# Interface mutations in a minibinder against Aeromonas shikimate kinase

The binder covers a surface of Aeromonas shikimate kinase formed by a short strand and its neighboring helices and loops, where exposed backbone and hydrophobic side chains lie among charged residues. All structures are computed, and the effect of each mutation is inferred from the predicted interface rather than measured.

Target sequence: MTNITQEALIKELEKLEAGSIIAIEGPCSSGKTTLSQVISKRLRLQYIDTDCFIINTKDEYISWLDIEHIKEVINSFSDRKKSLIVSGICLQRTLSLIGLSATFTVYIKKLSNEGIWNYGFDISNCMENGDNSIPTLQPHKSDMVYHLEYAPHEKANFIYTYQTD

Starting binder, 85 residues: MSRLDLGSMPASADPEEKRAYVRRALADYDIPPADRAALVEAAADFDPDDASTQNRLVSLGYALLIDETDDGRYELTLLRGRSRR

Here is the predicted structure of the unmutated complex.
């Protein structure tokens, strides 16, 4: 099945220079891995999921990641002028900690079968009602704080929206 | 050390020859036996169009970089994460 939004995204990504960092963002279960796999096959690019770099679960999600290893992997692709897809939560924050930024950002909005982006309501609720409305469990707590601070859903170069059945 | 040079091997070598090259290259480094097996298979079966192998290696604390040269060789570099140093 041809997805018009998917084709539009591929066309934008084809314009990028070799050695680009392509960020795929969205909350847990938003379809980041599925979209990354599609782009990877269409453009013949490798992808990495930052969740694969978890080396502990102490404190906040960001402290779970081997960020120096993430940095080495990304720089190794950039140094070879090979573009790389990087997917994950808290992604712009993670890249900032290692002195990097994405060349192009994609944010996934997964709509319910009624056409509603429910995570958007969760963000608005947290903005209006403060600390009591922020999730208490990791990684969801870190991801909501990230959305409030970085607003990836507003700043992305491309908003990838799709509706579930 | 986070970056390990594994040398080069002919890209046209059959899978068992590639396994032998990688096995020999890894012998210079202190890598757990199970990780060696995964790295050997990843290098022998490397497919630039199949990123699932890279994510499996990353989950083990590695990444394998493969560059093809103009003269038909694979140059191999192994990245080792903090948990594997």
């Amino acid at each position: 099945m041809t997805n018009i939004t998917q084709e539009a995204l591929i066309k934008e990504l084809e314009k990028l220079e070799a050695g680009s960092i392509i960020a795929i963002e969205g909350p847990c279960s938003s379809g980041k891995t599925t979209l990354s796999q599609v782009i990877s096959k269409r453009l013949r690019l490798q992808y990495i999921d930052t969740d694969c770099f978890i080396i502990n679960t102490k404190d906040e999600y960001i402290s779970w990641l081997d960020i120096e290893h993430i940095k080495e992997v990304i720089n190794s692709f950039s140094d070879r002028k090979k573009s790389l897809i990087v997917s994950g939560i808290c992604l712009q924050r993670t890249l900032s900690l290692i002195g990097l930024s994405a060349t192009f950002t994609v944010y996934i909005k997964k709509l319910s079968n009624e056409g509603i982006w429910n995570y958007g309501f969760d963000i608005s609720n947290c903005m209006e009602n403060g600390d009591n409305s922020i999730p208490t469990l990791q990684p969801h707590k870190s991801d909501m704080v990230y959305h409030l601070e970085y607003a990836p859903h507003e700043k992305a170069n491309f908003i990838y929206t799709y509706q579930t059945d | 050390m986070s970056r390990l040079d594994l040398g080069s091997m002919p890209a046209s070598a059959d899978p068992e020859e590639k396994r032998a090259y990688v096995r020999r290259a890894l012998a210079d480094y202190d890598i757990p036996p199970a990780d060696r097996a995964a790295l050997v298979e990843a290098a022998a079966d490397f497919d630039p169009d199949d990123a699932s192998t890279q994510n499996r290696l990353v989950s083990l604390g590695y990444a394998l970089l493969i560059d093809e040269t103009d003269d038909g060789r694979y140059e191999l570099t192994l990245l080792r994460g903090r948990s594997r140093r």

Each mutant is built from the baseline, the best binder design up to that point.

## The binder's sheet and adjoining loop

Phe46→Val/Asn55→His/Leu65→Tyr alters three parts of the starting design. Binder Phe46 grazes target Gln46, binder Asn55 hydrogen-bonds to the backbone of target Tyr47 and Asp49, and binder Leu65 rests on target Ser76, Phe77 and Arg80. If these mutations are made, binding is predicted to be much poorer. No reliable pose emerges, so disrupted hydrogen bonds and crowding by tyrosine remain only possible causes.

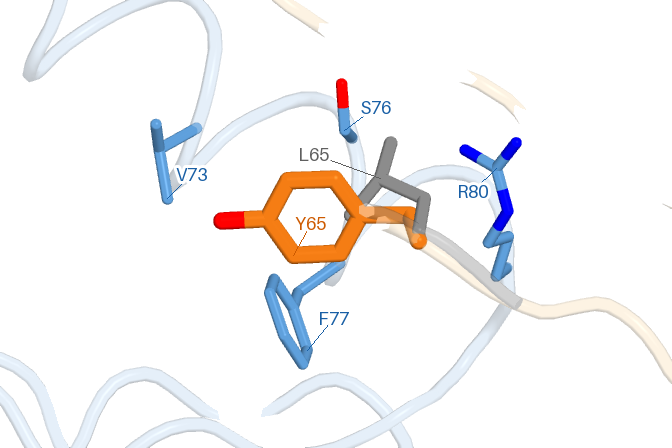
Leu65→Tyr is overlaid on the baseline pose near target Val73, Ser76, Phe77 and Arg80, with the old side chain gray, the new one orange and target residues blue. Each close-up shows one of several predicted models, with close polar atoms joined by dashes; only those that persist from model to model count as bonds in the text.

Leu79→Val shortens a third-strand side chain that lies against target Glu72 and Val73. This mutant is predicted to be the stronger binder and becomes the baseline. Valine keeps both contacts, while binder Arg3 gains a salt bridge to target Asp79 and no longer sits near the like charge of target Arg80. Binder Asn55 also reaches target Ile48, although the binder's tail loses contacts. The smaller, strand-favoring residue may let the sheet settle better against the target helix.

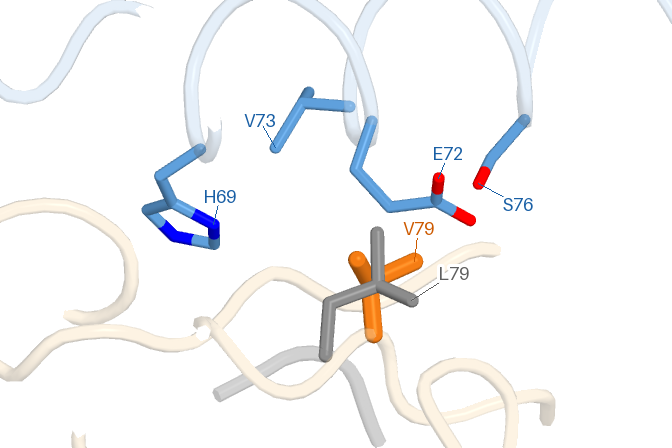
Leu79→Val is shown with target His69, Glu72, Val73 and Ser76.

Asp47→Glu/Tyr74→Leu/Arg80→Glu changes peripheral positions: binder Asp47 and Arg80 brush target Gln46 and His69, respectively, and binder Tyr74 has no stable target contact. Together, the mutations greatly weaken predicted binding. None of the new side chains steadily engages the target, and the binder loses its Asp49 salt bridge to target Arg44 and its Gln54 hydrogen bond to target Gln46. The effect appears indirect, perhaps acting through the binder's fold.

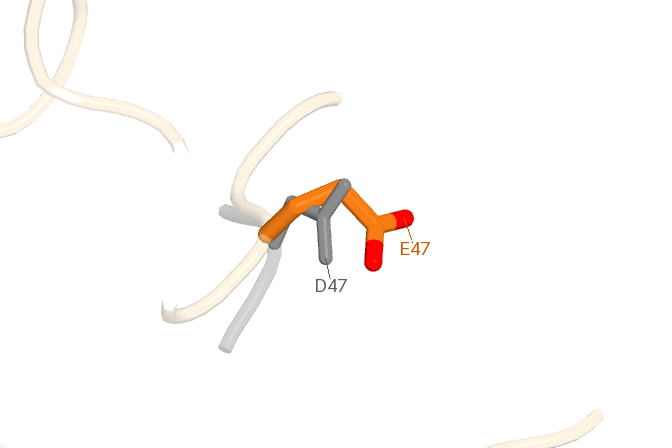
Asp47→Glu is shown with no target residue close enough to draw.

Asp5→Glu/Phe46→Tyr/Thr77→Val replaces an aspartate with no steady partner, the phenylalanine beside target Gln46, and a threonine hydrogen-bonded to target Arg80. When these enter the baseline, predicted binding is essentially unchanged, and they are not kept. Target Arg80 now forms a salt bridge with binder Glu5 and lies against binder Val77. New backbone hydrogen bonds appear, but binder Asn55 loses its bond to target Tyr47, so gains and losses plausibly cancel.

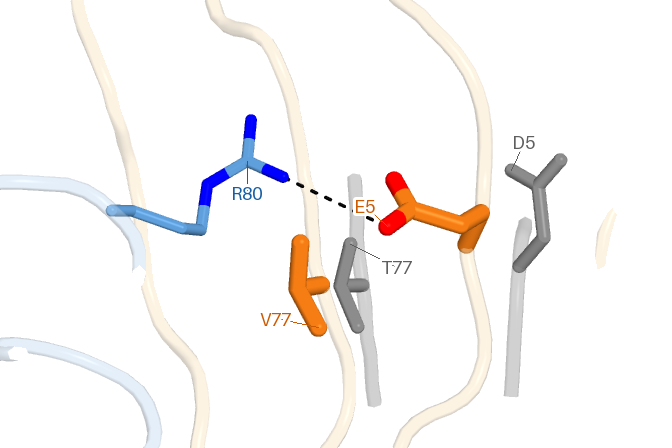
Thr77→Val and Asp5→Glu are shown with target Arg80.

## The binder's third helix and neighboring strands

Phe46→Tyr/Val58→Leu/Arg80→Glu combines two marginal positions with a helix valine seated on target Cys52 and Phe53. If these mutations are made, binding is expected to be much poorer. Leucine additionally reaches target Ile48, while binder Asn55 loses its packing against target Ile48 and Cys52. The longer side chain may displace its neighbor, although its effect is not isolated.

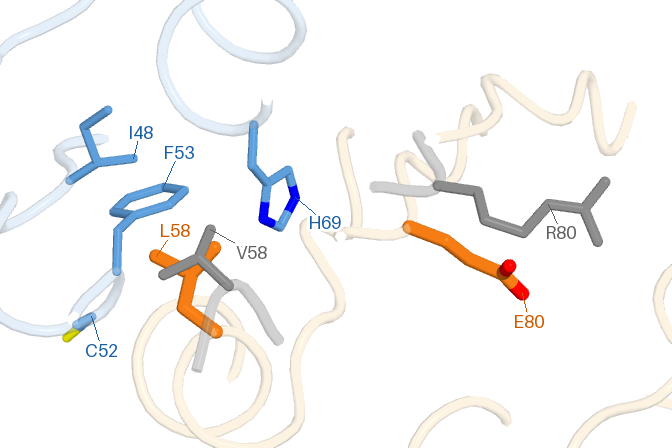
Val58→Leu and Arg80→Glu are shown with target Ile48, Cys52, Phe53 and His69.

Leu64→Ile/Asp67→Tyr/Glu68→Leu alters the second strand. Binder Leu64 skims target Phe77, binder Asp67 forms salt bridges with target Arg80 and Lys82, and binder Glu68 has no steady partner. This mutant is predicted to be a far weaker binder and cannot be placed reliably. Removing the carboxylate that pairs with the target's basic patch is a plausible contributor.

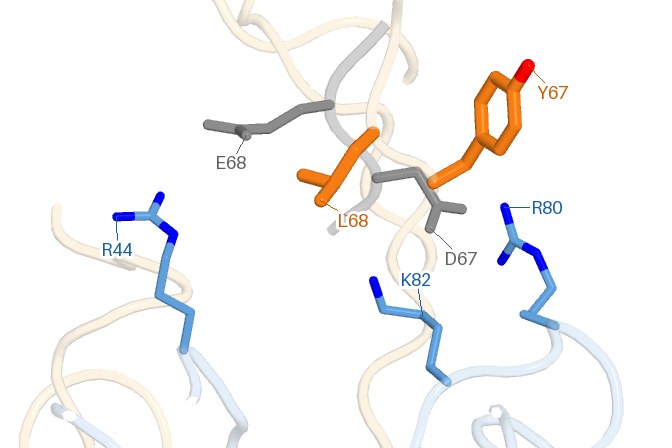
Asp67→Tyr and Glu68→Leu are overlaid on the baseline pose near target Arg44, Arg80 and Lys82.

Pro48→Glu/Ile66→Ala/Val79→Asn replaces residues with backbone hydrogen bonds to target Gln46 and Lys82, respectively, and the valine against target Glu72 and Val73. These loop and sheet mutations sharply weaken predicted binding, leaving no dependable pose. Polar asparagine probably suits target Val73 poorly, and losing proline and isoleucine could loosen the binder itself.

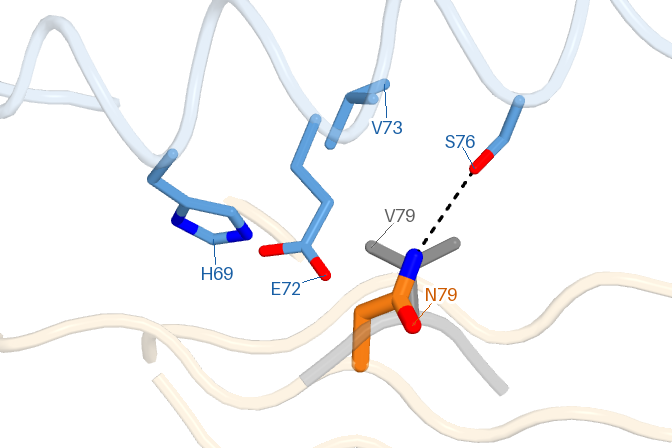
Val79→Asn is shown with target His69, Glu72, Val73 and Ser76.

Phe46→Ala/Gln54→Tyr/Asn55→Tyr alters the region facing the target strand. Target Gln46 grazes binder Phe46 and hydrogen-bonds to binder Gln54, while binder Asn55 bonds to the strand's backbone. When these mutations are introduced, predicted binding is greatly weakened. The complex is poorly defined, but aromatic rings may be too large to reproduce the hydrogen bonds of the amides.

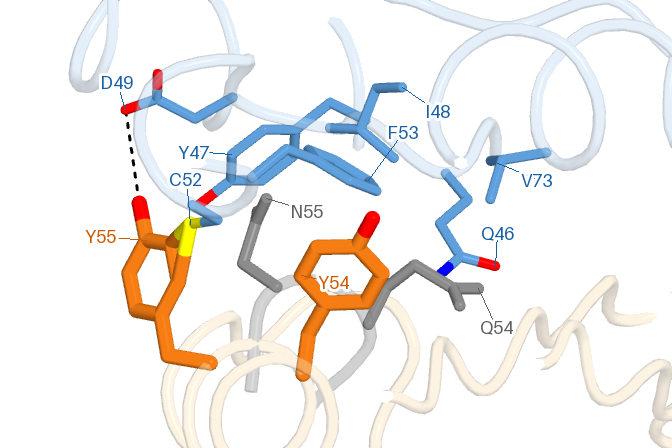
Asn55→Tyr and Gln54→Tyr are shown with target residues including Gln46, Tyr47, Ile48 and Asp49.

Ser2→Phe/Phe46→Tyr/Gly61→Arg replaces a serine hydrogen-bonded to target Glu72, the phenylalanine near target Gln46, and a loop glycine with a backbone hydrogen bond to target His69. With these mutations, binding is expected to be much poorer. No trustworthy pose is available to explain why, though the loop may need glycine's small size or unusual backbone angles.

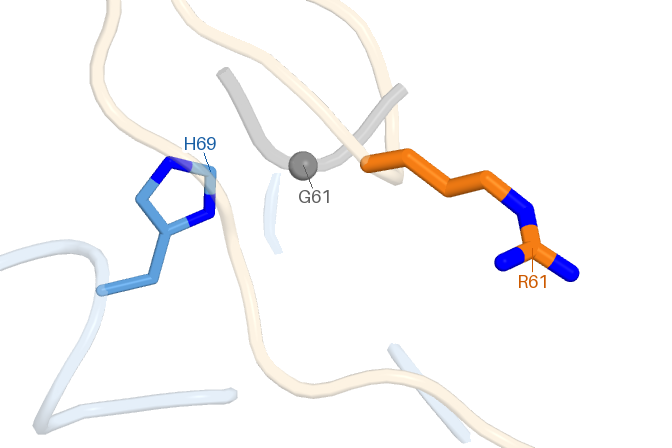
Gly61→Arg is shown with target His69.

Asn55→Gln/Val58→Tyr/Glu68→Lys enlarges the helix residues that together cover target Ile48, Cys52 and Phe53, and reverses a charge with no steady partner. The mutant is predicted to be by far the weaker binder. Binder Gln55 retains the backbone hydrogen bonds but packs against target Tyr47 instead of Ile48 and Cys52, while binder Tyr58 spans target Ile48, Phe53 and Val73. Binder Arg3 loses target Ser76 and Asp79, suggesting that extra bulk on the helix shifts the sheet.

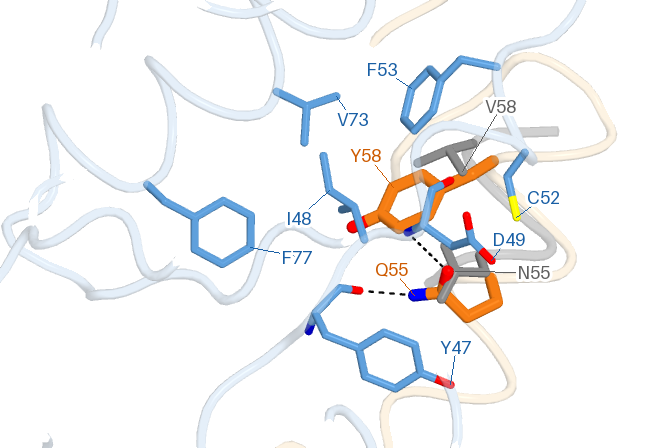
Asn55→Gln and Val58→Tyr are shown with target residues including Tyr47, Ile48, Cys52, Phe53 and Val73.

## The rim around target Gln46 and Tyr47

Met1→Ser/Ala51→Ser/Arg82→Glu changes two residues without stable target contacts and a helix alanine touching target Gln46 and Tyr47. These mutations strengthen predicted binding, and all are carried forward. Binder Ser51 stays against target Tyr47 and adds a hydrogen bond to its backbone. A small hydroxyl satisfying exposed backbone is the most direct explanation, although the other mutations may contribute.

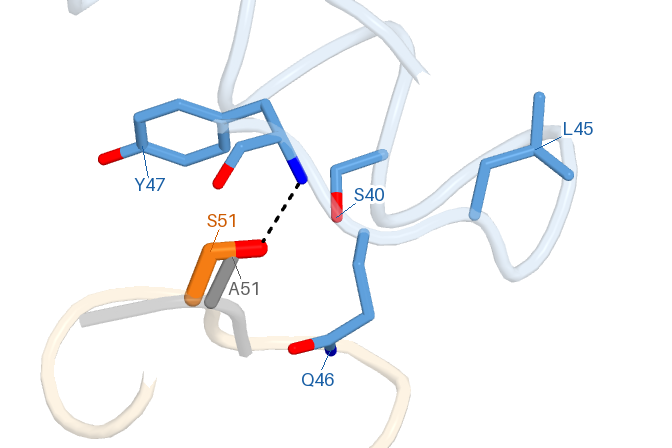
Ala51→Ser is shown with target Ser40, Leu45, Gln46 and Tyr47.

Pro48→Tyr/Ser51→Ile/Arg80→Lys replaces that serine, the proline with a backbone bond to target Gln46, and an arginine now lacking steady contact. When these enter the baseline, predicted binding is greatly weakened. Binder Tyr48 spreads over target Arg44, Leu45 and Gln46, and binder Ile51 reaches target Thr33 and Gln37. However, binder positions 51 and 55 both lose their hydrogen bonds to target Tyr47, so the added bulk may push the helix out of register.

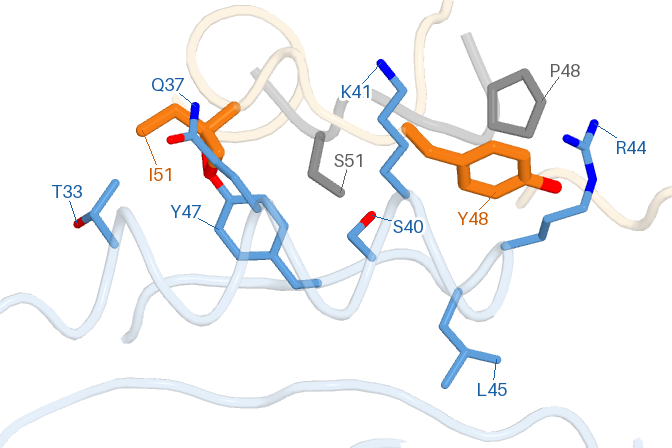
Pro48→Tyr and Ser51→Ile are shown with target residues including Thr33, Gln37, Arg44, Leu45 and Tyr47.

## The target helix around Ser76 and the adjacent strand

Asp47→Glu/Leu65→Val/Arg80→Glu alters an aspartate with a backbone bond to target Gln46, the leucine on target Ser76, Phe77 and Arg80, and the unengaged arginine. If these mutations are made, binding is predicted to be better, and this mutant becomes the baseline. Binder Glu47 keeps the backbone bond, and binder Val65 retains target Ser76 and Phe77. The shorter valine may free target Arg80 for its new salt bridge with binder Glu75. Both glutamate mutations earlier fared badly alongside Tyr74→Leu, which casts suspicion on that change, although the baselines differ.

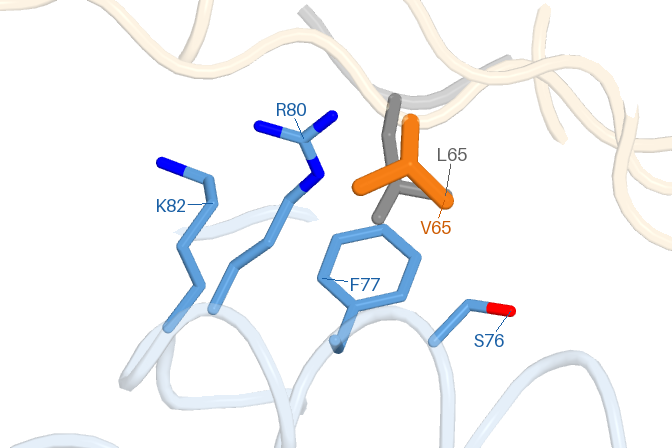
Leu65→Val is shown with target Ser76, Phe77, Arg80 and Lys82.

Gln54→Ser/Asn55→His/Val79→Leu replaces the amides bonded to target Gln46 and the strand backbone, plus the valine now touching target His69, Glu72 and Val73. This mutant is predicted to be a much weaker binder, with no well-defined pose. It restores the less favored leucine and probably also disturbs the helix's hydrogen bonds to the target.

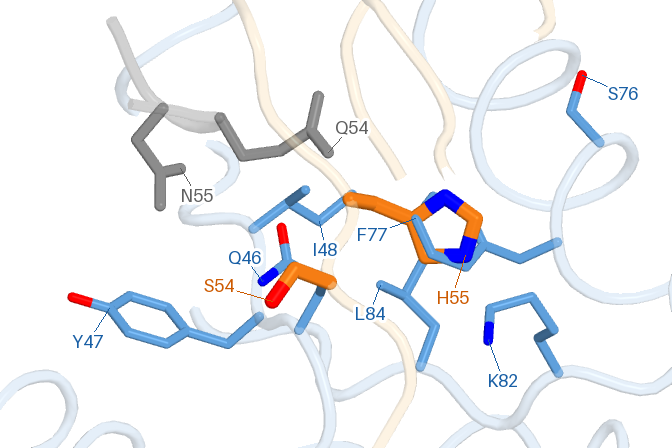
Asn55→His and Gln54→Ser are overlaid on the baseline pose with target residues including Gln46, Tyr47 and Ile48.

Arg3→Val/Asn55→Asp/Asp67→Glu changes an arginine paired with target Glu72 and Asp79, the asparagine on the target strand, and an aspartate paired with target Arg80 and Lys82. These mutations severely weaken predicted binding, and the binder's placement becomes uncertain. Valine cannot form salt bridges and aspartate lacks asparagine's hydrogen-bond donor, so either could be responsible.

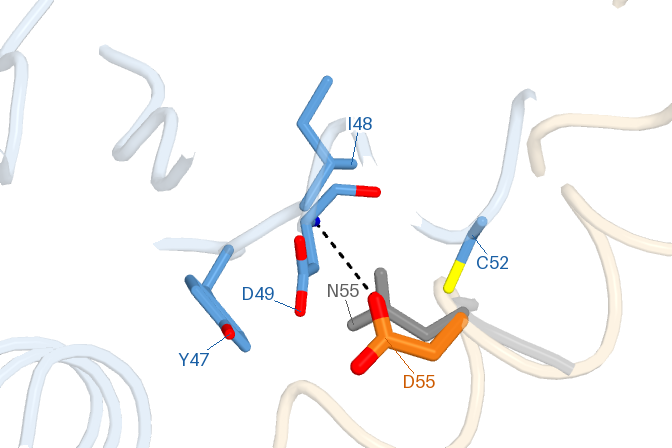
Asn55→Asp is shown with target Tyr47, Ile48, Asp49 and Cys52.

Arg3→Met/Phe46→Leu/Glu80→Arg replaces the same arginine and two residues lightly touching target Gln46 and His69. When these are introduced, predicted binding is greatly weakened. Binder Met3 lies against target Ser76 and Arg80 but cannot pair with the acidic residues, and binder Glu75 loses its salt bridge to target Arg80. Lost charge pairing is a likely cause, though no mutation is isolated.

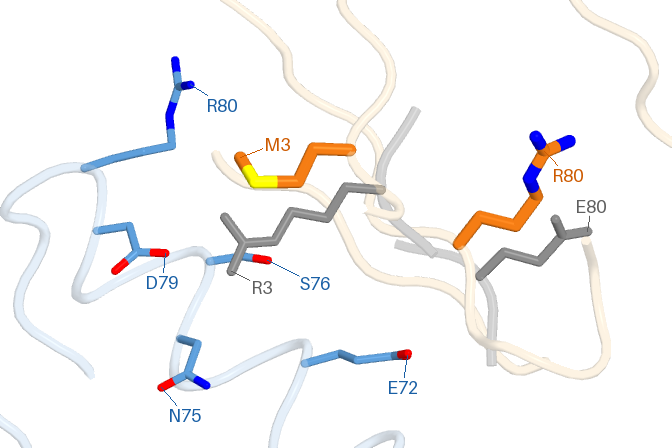
Arg3→Met and Glu80→Arg are shown with target Glu72, Asn75, Ser76, Asp79 and Arg80.

## The whole interface

The best design carries Met1→Ser/Asp47→Glu/Ala51→Ser/Leu65→Val/Leu79→Val/Arg80→Glu/Arg82→Glu. Its interface is modelled with confidence, and it is predicted to bind far better than the starting design.

Final binder: SSRLDLGSMPASADPEEKRAYVRRALADYDIPPADRAALVEAAADFEPDDSSTQNRLVSLGYALVIDETDDGRYELTLVEGESRR

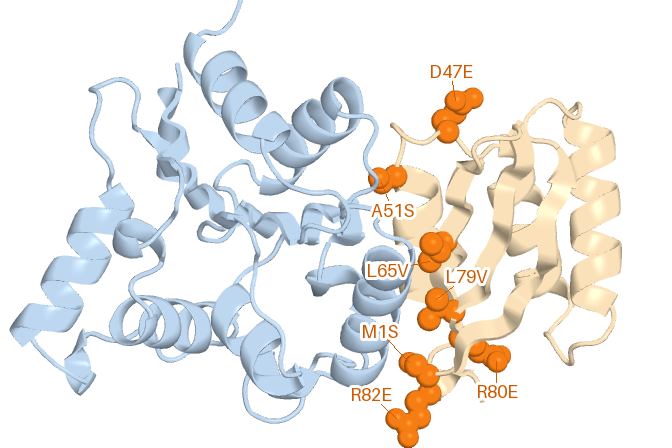
The final complex shows the target in pale blue, the binder in pale orange and side chains that differ from the start as orange spheres.

Along the target strand, the predictions favor compact hydrogen-bonding residues: binder Ser51 and Asn55 for the exposed backbone, supported by binder Gln54 at target Gln46. Against the target helices, they favor small hydrophobic side chains, with binder Val58 on target Cys52 and Phe53, binder Val65 on target Ser76 and Phe77, and binder Val79 on target Val73. Complementary charges border this packing: binder Arg3 meets target Glu72 and Asp79, binder Asp67 meets target Arg80 and Lys82, and binder Glu75 also pairs with target Arg80.

Only Leu79→Val is tested alone, so the other preferences are inferred from combinations. On that evidence, the predictions disfavor replacing binder Asn55, removing the charge at binder position 3 or 67, and adding bulk at binder position 48, 51 or 58, even where a larger side chain touches more of the target.